The target is the phosphotransferase system EIIB component type 2/3 domain-containing protein from Bacillota.

Target sequence: MKKVLIAGGLCGTTMLTAADKIKERCLTRNQEIHVKIQNLWETSYVTPGYDLIIEMFPFFEEEKCPVISGKPFISHIGEKALIEQIVNHLEE

Starting minibinder sequence: SHERALRIARRAVRSFKRQLDRFEKRIDDLSDKEYKKLRSATKWSRNIYKSFDEYLDADDLTDDDLDEAERNLEDLADSFKRLVERYEELRAQ

Folding the sequences together gives this model.
């Protein structure tokens, strides 16, 4: 089971909605995933052990696992393509 | 109405741009490591503002699209407010 971290500043509706959209798309592809949200304003680092990180607000320049920008979840430009990119990445 | 929803969303985008413009002038010449993160986050927020501005020019947005955009903008503005608060904390040291 793949583990996805949605990481950003505030745990707002945007990050919750992004998590739901990823889970919904993965479900339609029969892909089981675990999605967590982390507010980086409350901590100084990303918790380890994830297969993919979705960056919803800038938090680091170096990483131990793949990071994909979550800007399309906020701006809605390229959101569907981002969801497909995420799901395809998780299937690898 | 759809036109009213679009006007509300566009006003919110302009308001956020003013917040960005004002804060960017304050942090421009700061060199400490913590200020570098604030500048990076501000630049990132500027890029999102430009994407919002572009998105709202689309000609097939639904009322649901506009409602979601407004909610996302509120979350972004709240995150940016926390960024400004962090700056004030660092300045007070």

All structures and binding outcomes here come from computation, and none has been measured in an experiment.

The first design makes the binder edits F52N, E68L and L76I, and its affinity probably sinks far below that of the start. In the starting design, F52 on helix 2 rests against target I74, while E68 on helix 3 forms a salt bridge with target K21 and touches target H76. Binder L76 has no consistent contact. The variant cannot be placed reliably, but the loss of a hydrophobic contact and a charge pair could both contribute. The start remains the best design so far.

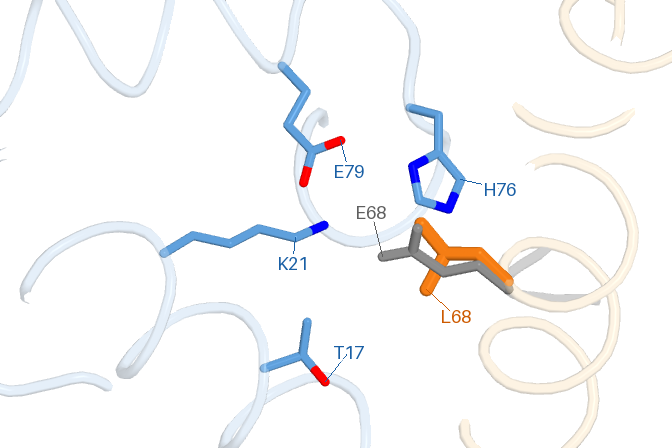
Binder edit E68L, overlaid on the earlier pose near target T17, K21, H76 and E79, with the old side chain gray, the new one orange and target residues blue. The close-ups each come from a single predicted structure, whose polar contacts are dashed; the description keeps to bonds found in a majority of the models.

Editing the start with E54D and D75A greatly weakens predicted binding. Binder E54 only grazes target I77, but D75 on helix 3 hydrogen bonds to the backbone of target T13 and T14 and to the T14 side chain. A carboxylate suits backbone amides at the start of a helix, and alanine cannot accept such bonds. That makes D75A the likelier cause, though it is not tested alone and the variant has no dependable pose.

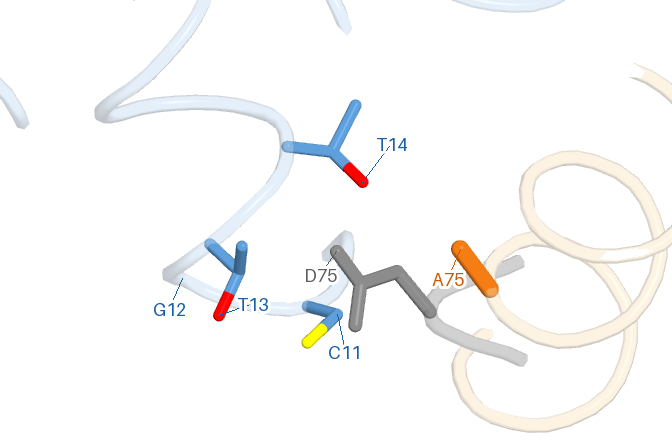
Binder edit D75A beside target C11, G12, T13 and T14.

If the starting binder takes on I48E and D75Y, its engagement with the target will likely be severely impaired. I48 on helix 2 lies against target K71 and I74, so glutamate would bring a charge to a largely nonpolar contact. Tyrosine at binder position 75 replaces the compact carboxylate with a bulky ring. The new placement is uncertain, and either edit could be responsible.

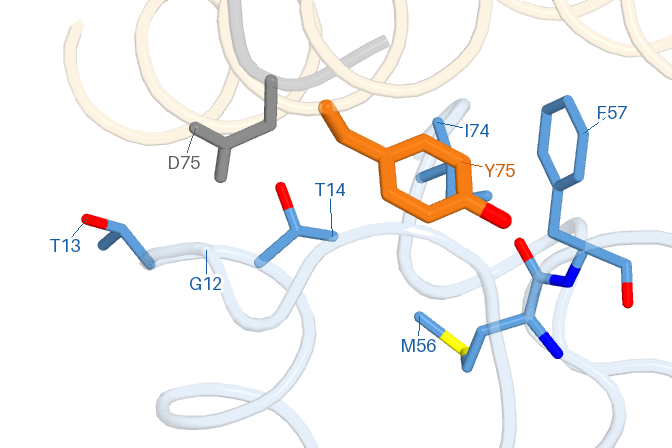
Binder edit D75Y, overlaid on the earlier pose near target G12, T13, T14, M56, F57 and I74.

With S51Q and Y55D on helix 2, binding drops steeply, per the model. Binder S51 just reaches target S75 and I77, while the Y55 ring lies across target H76 and I77. Aspartate is probably too short and polar to cover that surface, and glutamine may crowd position 51. No reliable pose is available to check either idea, and the start is kept.

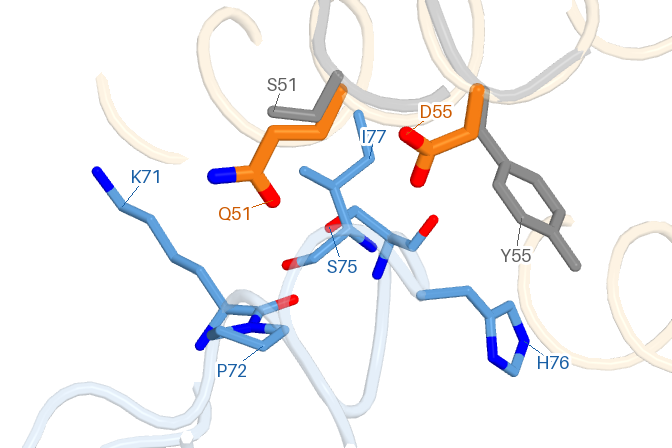
Binder edits Y55D and S51Q, overlaid on the earlier pose near target K71, S75, H76 and I77.

The affinity of the S51L, F52Y and R86L variant probably falls below that of the start. Binder R86 has no regular partner on the target. The other edits add bulk beside target S75 and I77 and put a hydroxyl on the ring that meets target I74. This stretch may have little spare room, although the variant's position is too uncertain to show a clash.

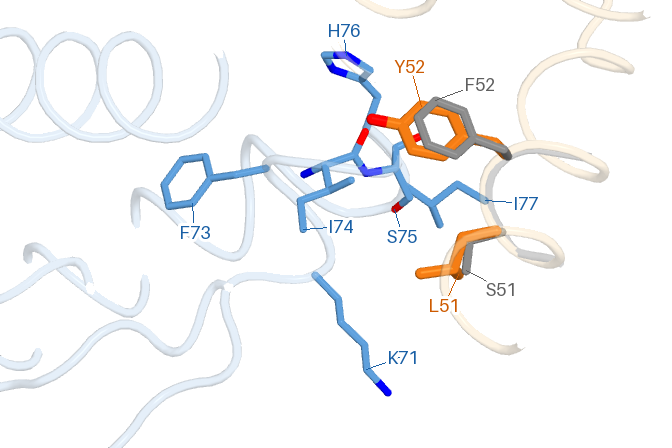
Binder edits S51L and F52Y, overlaid on the earlier pose near target K71, I74, S75, H76 and I77.

Making S51A and F52M in the start strengthens predicted binding. Binder A51 brushes target S75 and I77 much as serine does. M52 settles against target S75, where phenylalanine meets I74, and binder D78 gains a contact with target L10. Alanine favors a helix and methionine is nonpolar but flexible, so together they may let helix 2 sit more comfortably. Both edits are carried forward in the new best design so far.

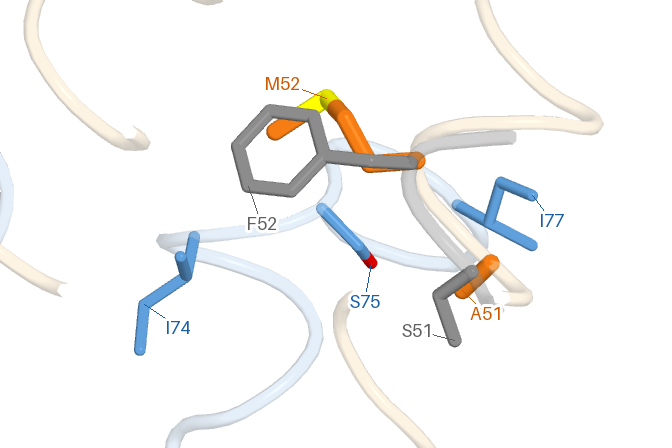
Binder edits F52M and S51A with target I74, S75 and I77.

If this binder also takes on A69L and S79D on helix 3, its engagement will likely be enhanced. L69 makes a full contact with target H76, which alanine hardly reaches. D79 keeps the serine's hydrogen bond to the target L10 backbone and its contact with target F57, and adds a contact with target G9 and a hydrogen bond to target W41. Elsewhere, binder M52 picks up target I74 and binder D78 lets go of target L10. Either the added nonpolar surface or the new hydrogen bond could explain the gain. This becomes the best design so far.

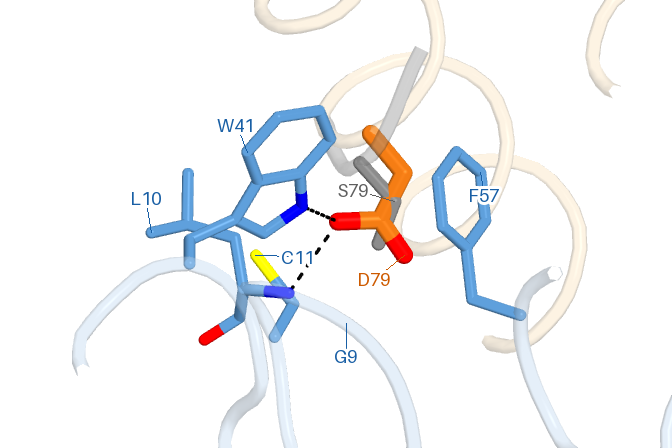
Binder edit S79D with target G9, L10, C11, W41 and F57.

Adding N47Q and M52N makes binding drop sharply, per the model. Binder Q47 hydrogen bonds to target K71, which N47 only skims. N52 trades methionine's contacts with target I74 and S75 for a hydrogen bond to the I74 backbone. Binder A51 gains target S75, but binder E54 and Y55 both lose target I77, and binder N72 loses its bond to the I74 backbone. The new hydrogen bonds apparently do not repay the lost packing, so neither edit is kept.

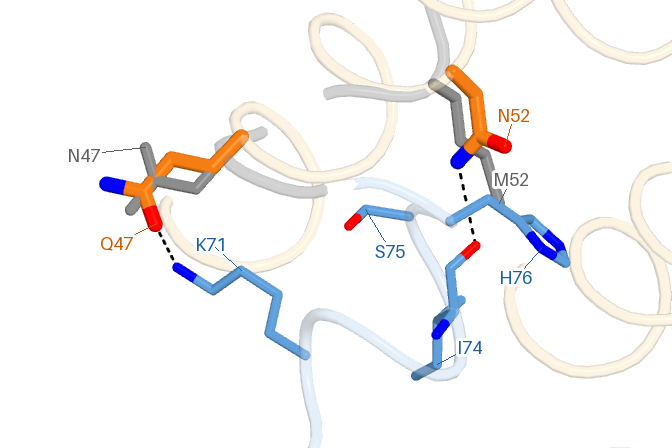
Binder edits M52N and N47Q with target K71, I74, S75 and H76.

The E54L and E68K variant's affinity probably lands far below that of the best design so far. Binder E54 now rests on target I77, and leucine, though more hydrophobic, makes only a glancing contact there. K68 still touches target H76 but gives up the salt bridge to target K21, and binder N72 loses its packing against target T14. Reversing the charge removes a possible repulsion from target E79, yet the result suggests that pairing with K21 matters more.

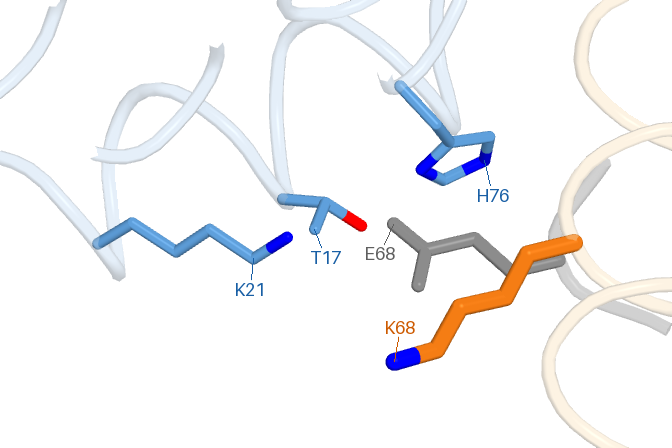
Binder edit E68K with target T17, K21 and H76.

Introducing A51R and L83I greatly weakens predicted binding. In the best design so far, binder A51 sits against target I77 and binder L83 lightly touches target W41. The variant has no trustworthy pose. Glutamine, leucine and arginine at position 51 all appear in poorer designs, which suggests a need for a small residue, although each comes with other edits.

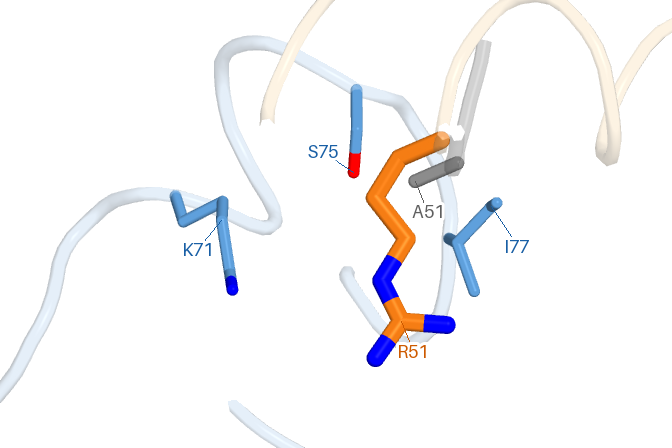
Binder edit A51R with target K71, S75 and I77.

If the binder takes on W44T and E68S, its engagement will likely be badly impaired. W44 on helix 2 spreads across target M56, F57, P58 and K71, a surface that threonine is far too small to cover. Serine at binder position 68 again removes the charge that pairs with target K21. The model cannot settle on a placement, and the two losses cannot be separated.

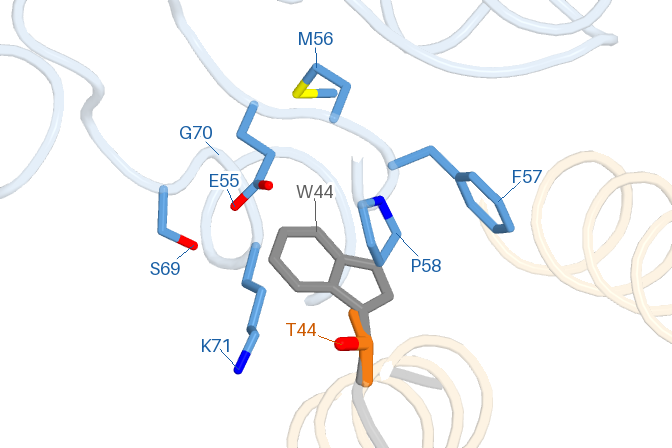
Binder edit W44T, overlaid on the earlier pose near target M56, F57, P58 and K71.

With I48V, D79R and R82K, binding falls a long way, per the model. Valine shortens the binder side chain that meets target K71 and I74, and lysine replaces an arginine lying against target W41. R79 puts a long, positive side chain where aspartate hydrogen bonds to target W41 and the L10 backbone. That looks like the harshest change, but the variant lacks a reliable pose to confirm it.

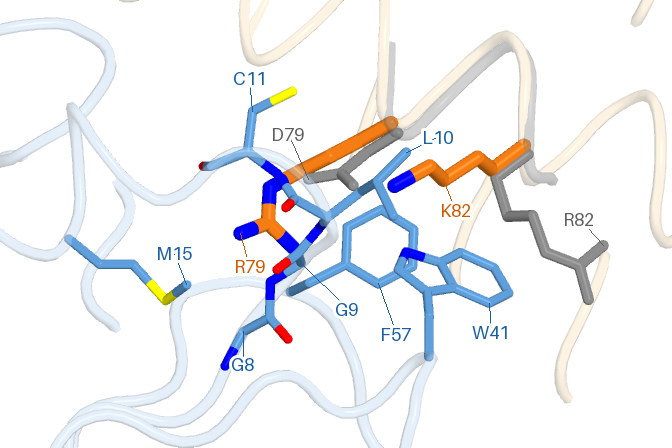
Binder edits D79R and R82K, overlaid on the earlier pose near target G9, L10, C11, W41 and F57.

The D78V and D79M variant's affinity probably sinks well below that of the best design so far, by a large margin. Binder D78 touches target C11, whereas valine only grazes target L10. M79 keeps the contact with target F57 but loses target G9 and the hydrogen bonds to L10 and W41. Binder D75 gains a bond to target T13, and binder M52 loses target S75. Despite its nonpolar neighbors, position 79 seems to favor a short side chain that can accept hydrogen bonds, as serine and aspartate do.

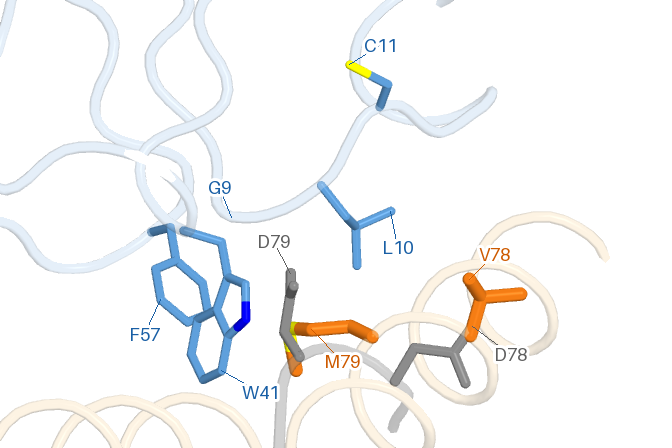
Binder edits D79M and D78V with target G9, L10, C11, W41 and F57.

Together, S40K, N47E and E54Q on helix 2 strengthen predicted binding. Binder K40 reaches target P58, where serine has no lasting contact. E47 lies along target K71 and forms a salt bridge with it, and Q54 keeps glutamate's contact with target I77. The new charge pair is an appealing explanation, but the P58 contact may contribute as well. All three edits are carried into the new best design so far.

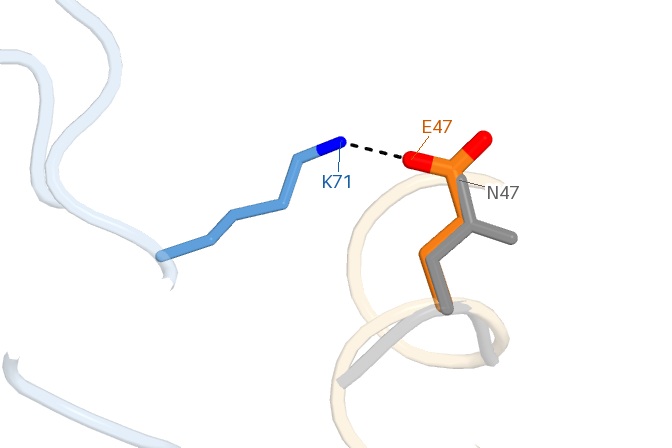
Binder edit N47E with target K71.

If this binder takes on Q19D, I27L and F80Y, its engagement will likely be preserved at about the same level. Binder positions 19 and 27, on helix 1, have no steady contact with the target before or after. Y80 on helix 3 just reaches target F57, and binder L76 and L83 also come against F57, while binder E47 loses its packing on target K71. These shifts bring no clear predicted benefit, and the edits are not kept.

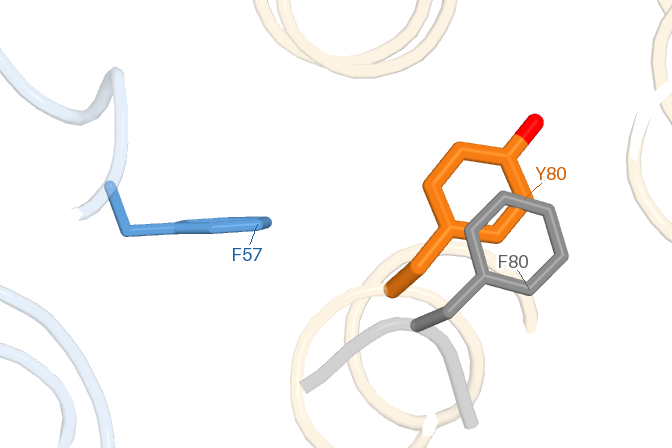
Binder edit F80Y with target F57.

With K37R and Y55H, binding drops heavily, per the model. Binder K37 on helix 2 forms a salt bridge with target E61, whereas arginine lies against target F59 instead. H55 still meets target H76 and I77, but with a smaller, more polar ring. Binder A51 loses target I77, and binder N72 loses its hydrogen bond to target H76. Binder E68 gains a bond to H76 and binder R86 touches target W41, evidently without making up the difference. Both edits look conservative, and either could account for the loss.

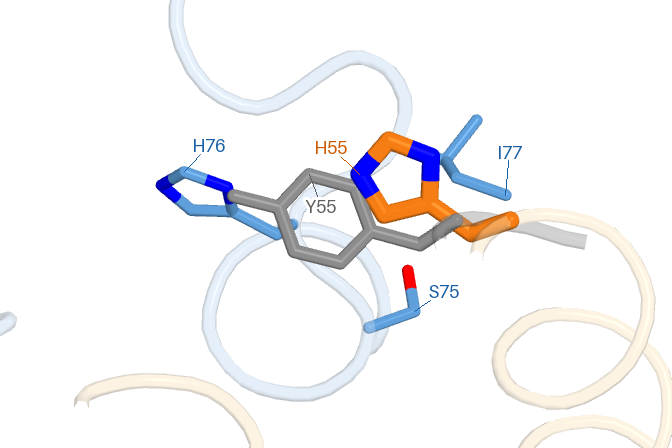
Binder edit Y55H with target S75, H76 and I77.

The best design overall carries S40K, N47E, S51A, F52M, E54Q, A69L and S79D. It is predicted to bind far better than the start, with a confidently modelled interface.

Final sequence: SHERALRIARRAVRSFKRQLDRFEKRIDDLSDKEYKKLRKATKWSREIYKAMDQYLDADDLTDDDLDELERNLEDLADDFKRLVERYEELRAQ

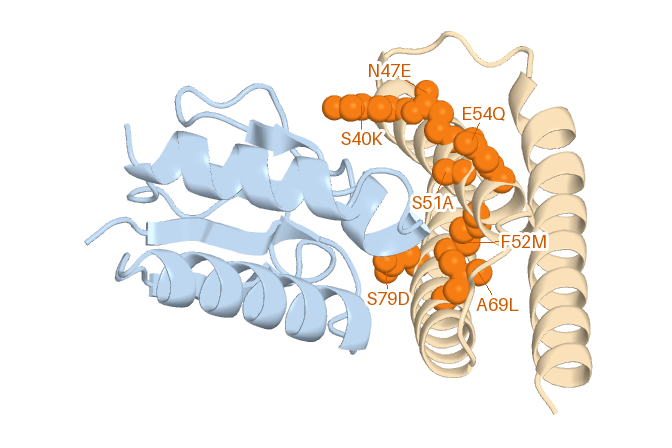
The whole final complex, with the target pale blue, the binder pale orange and the side chains that differ from the start shown as orange spheres.

The predictions favor a binder whose helix 2 covers the target's nonpolar surface. That means a large aromatic at binder W44 over target M56, F57 and P58, isoleucine at 48 against target K71 and I74, a small residue at 51, flexible methionine at 52, and tyrosine at 55 across target H76 and I77. Binder L69 on helix 3 adds cover for H76.

The rest of helix 3 is best served by short polar side chains. Binder N72 bonds to target T14, H76 and the F73 and I74 backbone, binder D75 to the target T13 and T14 backbone, and binder D79 to target W41 and the L10 backbone. Around these, the favored designs pair opposite charges: binder K37 with target E61, binder E47 with target K71, and binder E68 with target K21.

The predictions argue against shrinking binder residues 44, 48 or 55, enlarging 51, putting asparagine at 52, removing the negative charge at 68, or placing bulky or nonpolar residues at 75 and 79. Because every edit is made alongside others, these preferences are inferences, and they are firmest where several designs agree.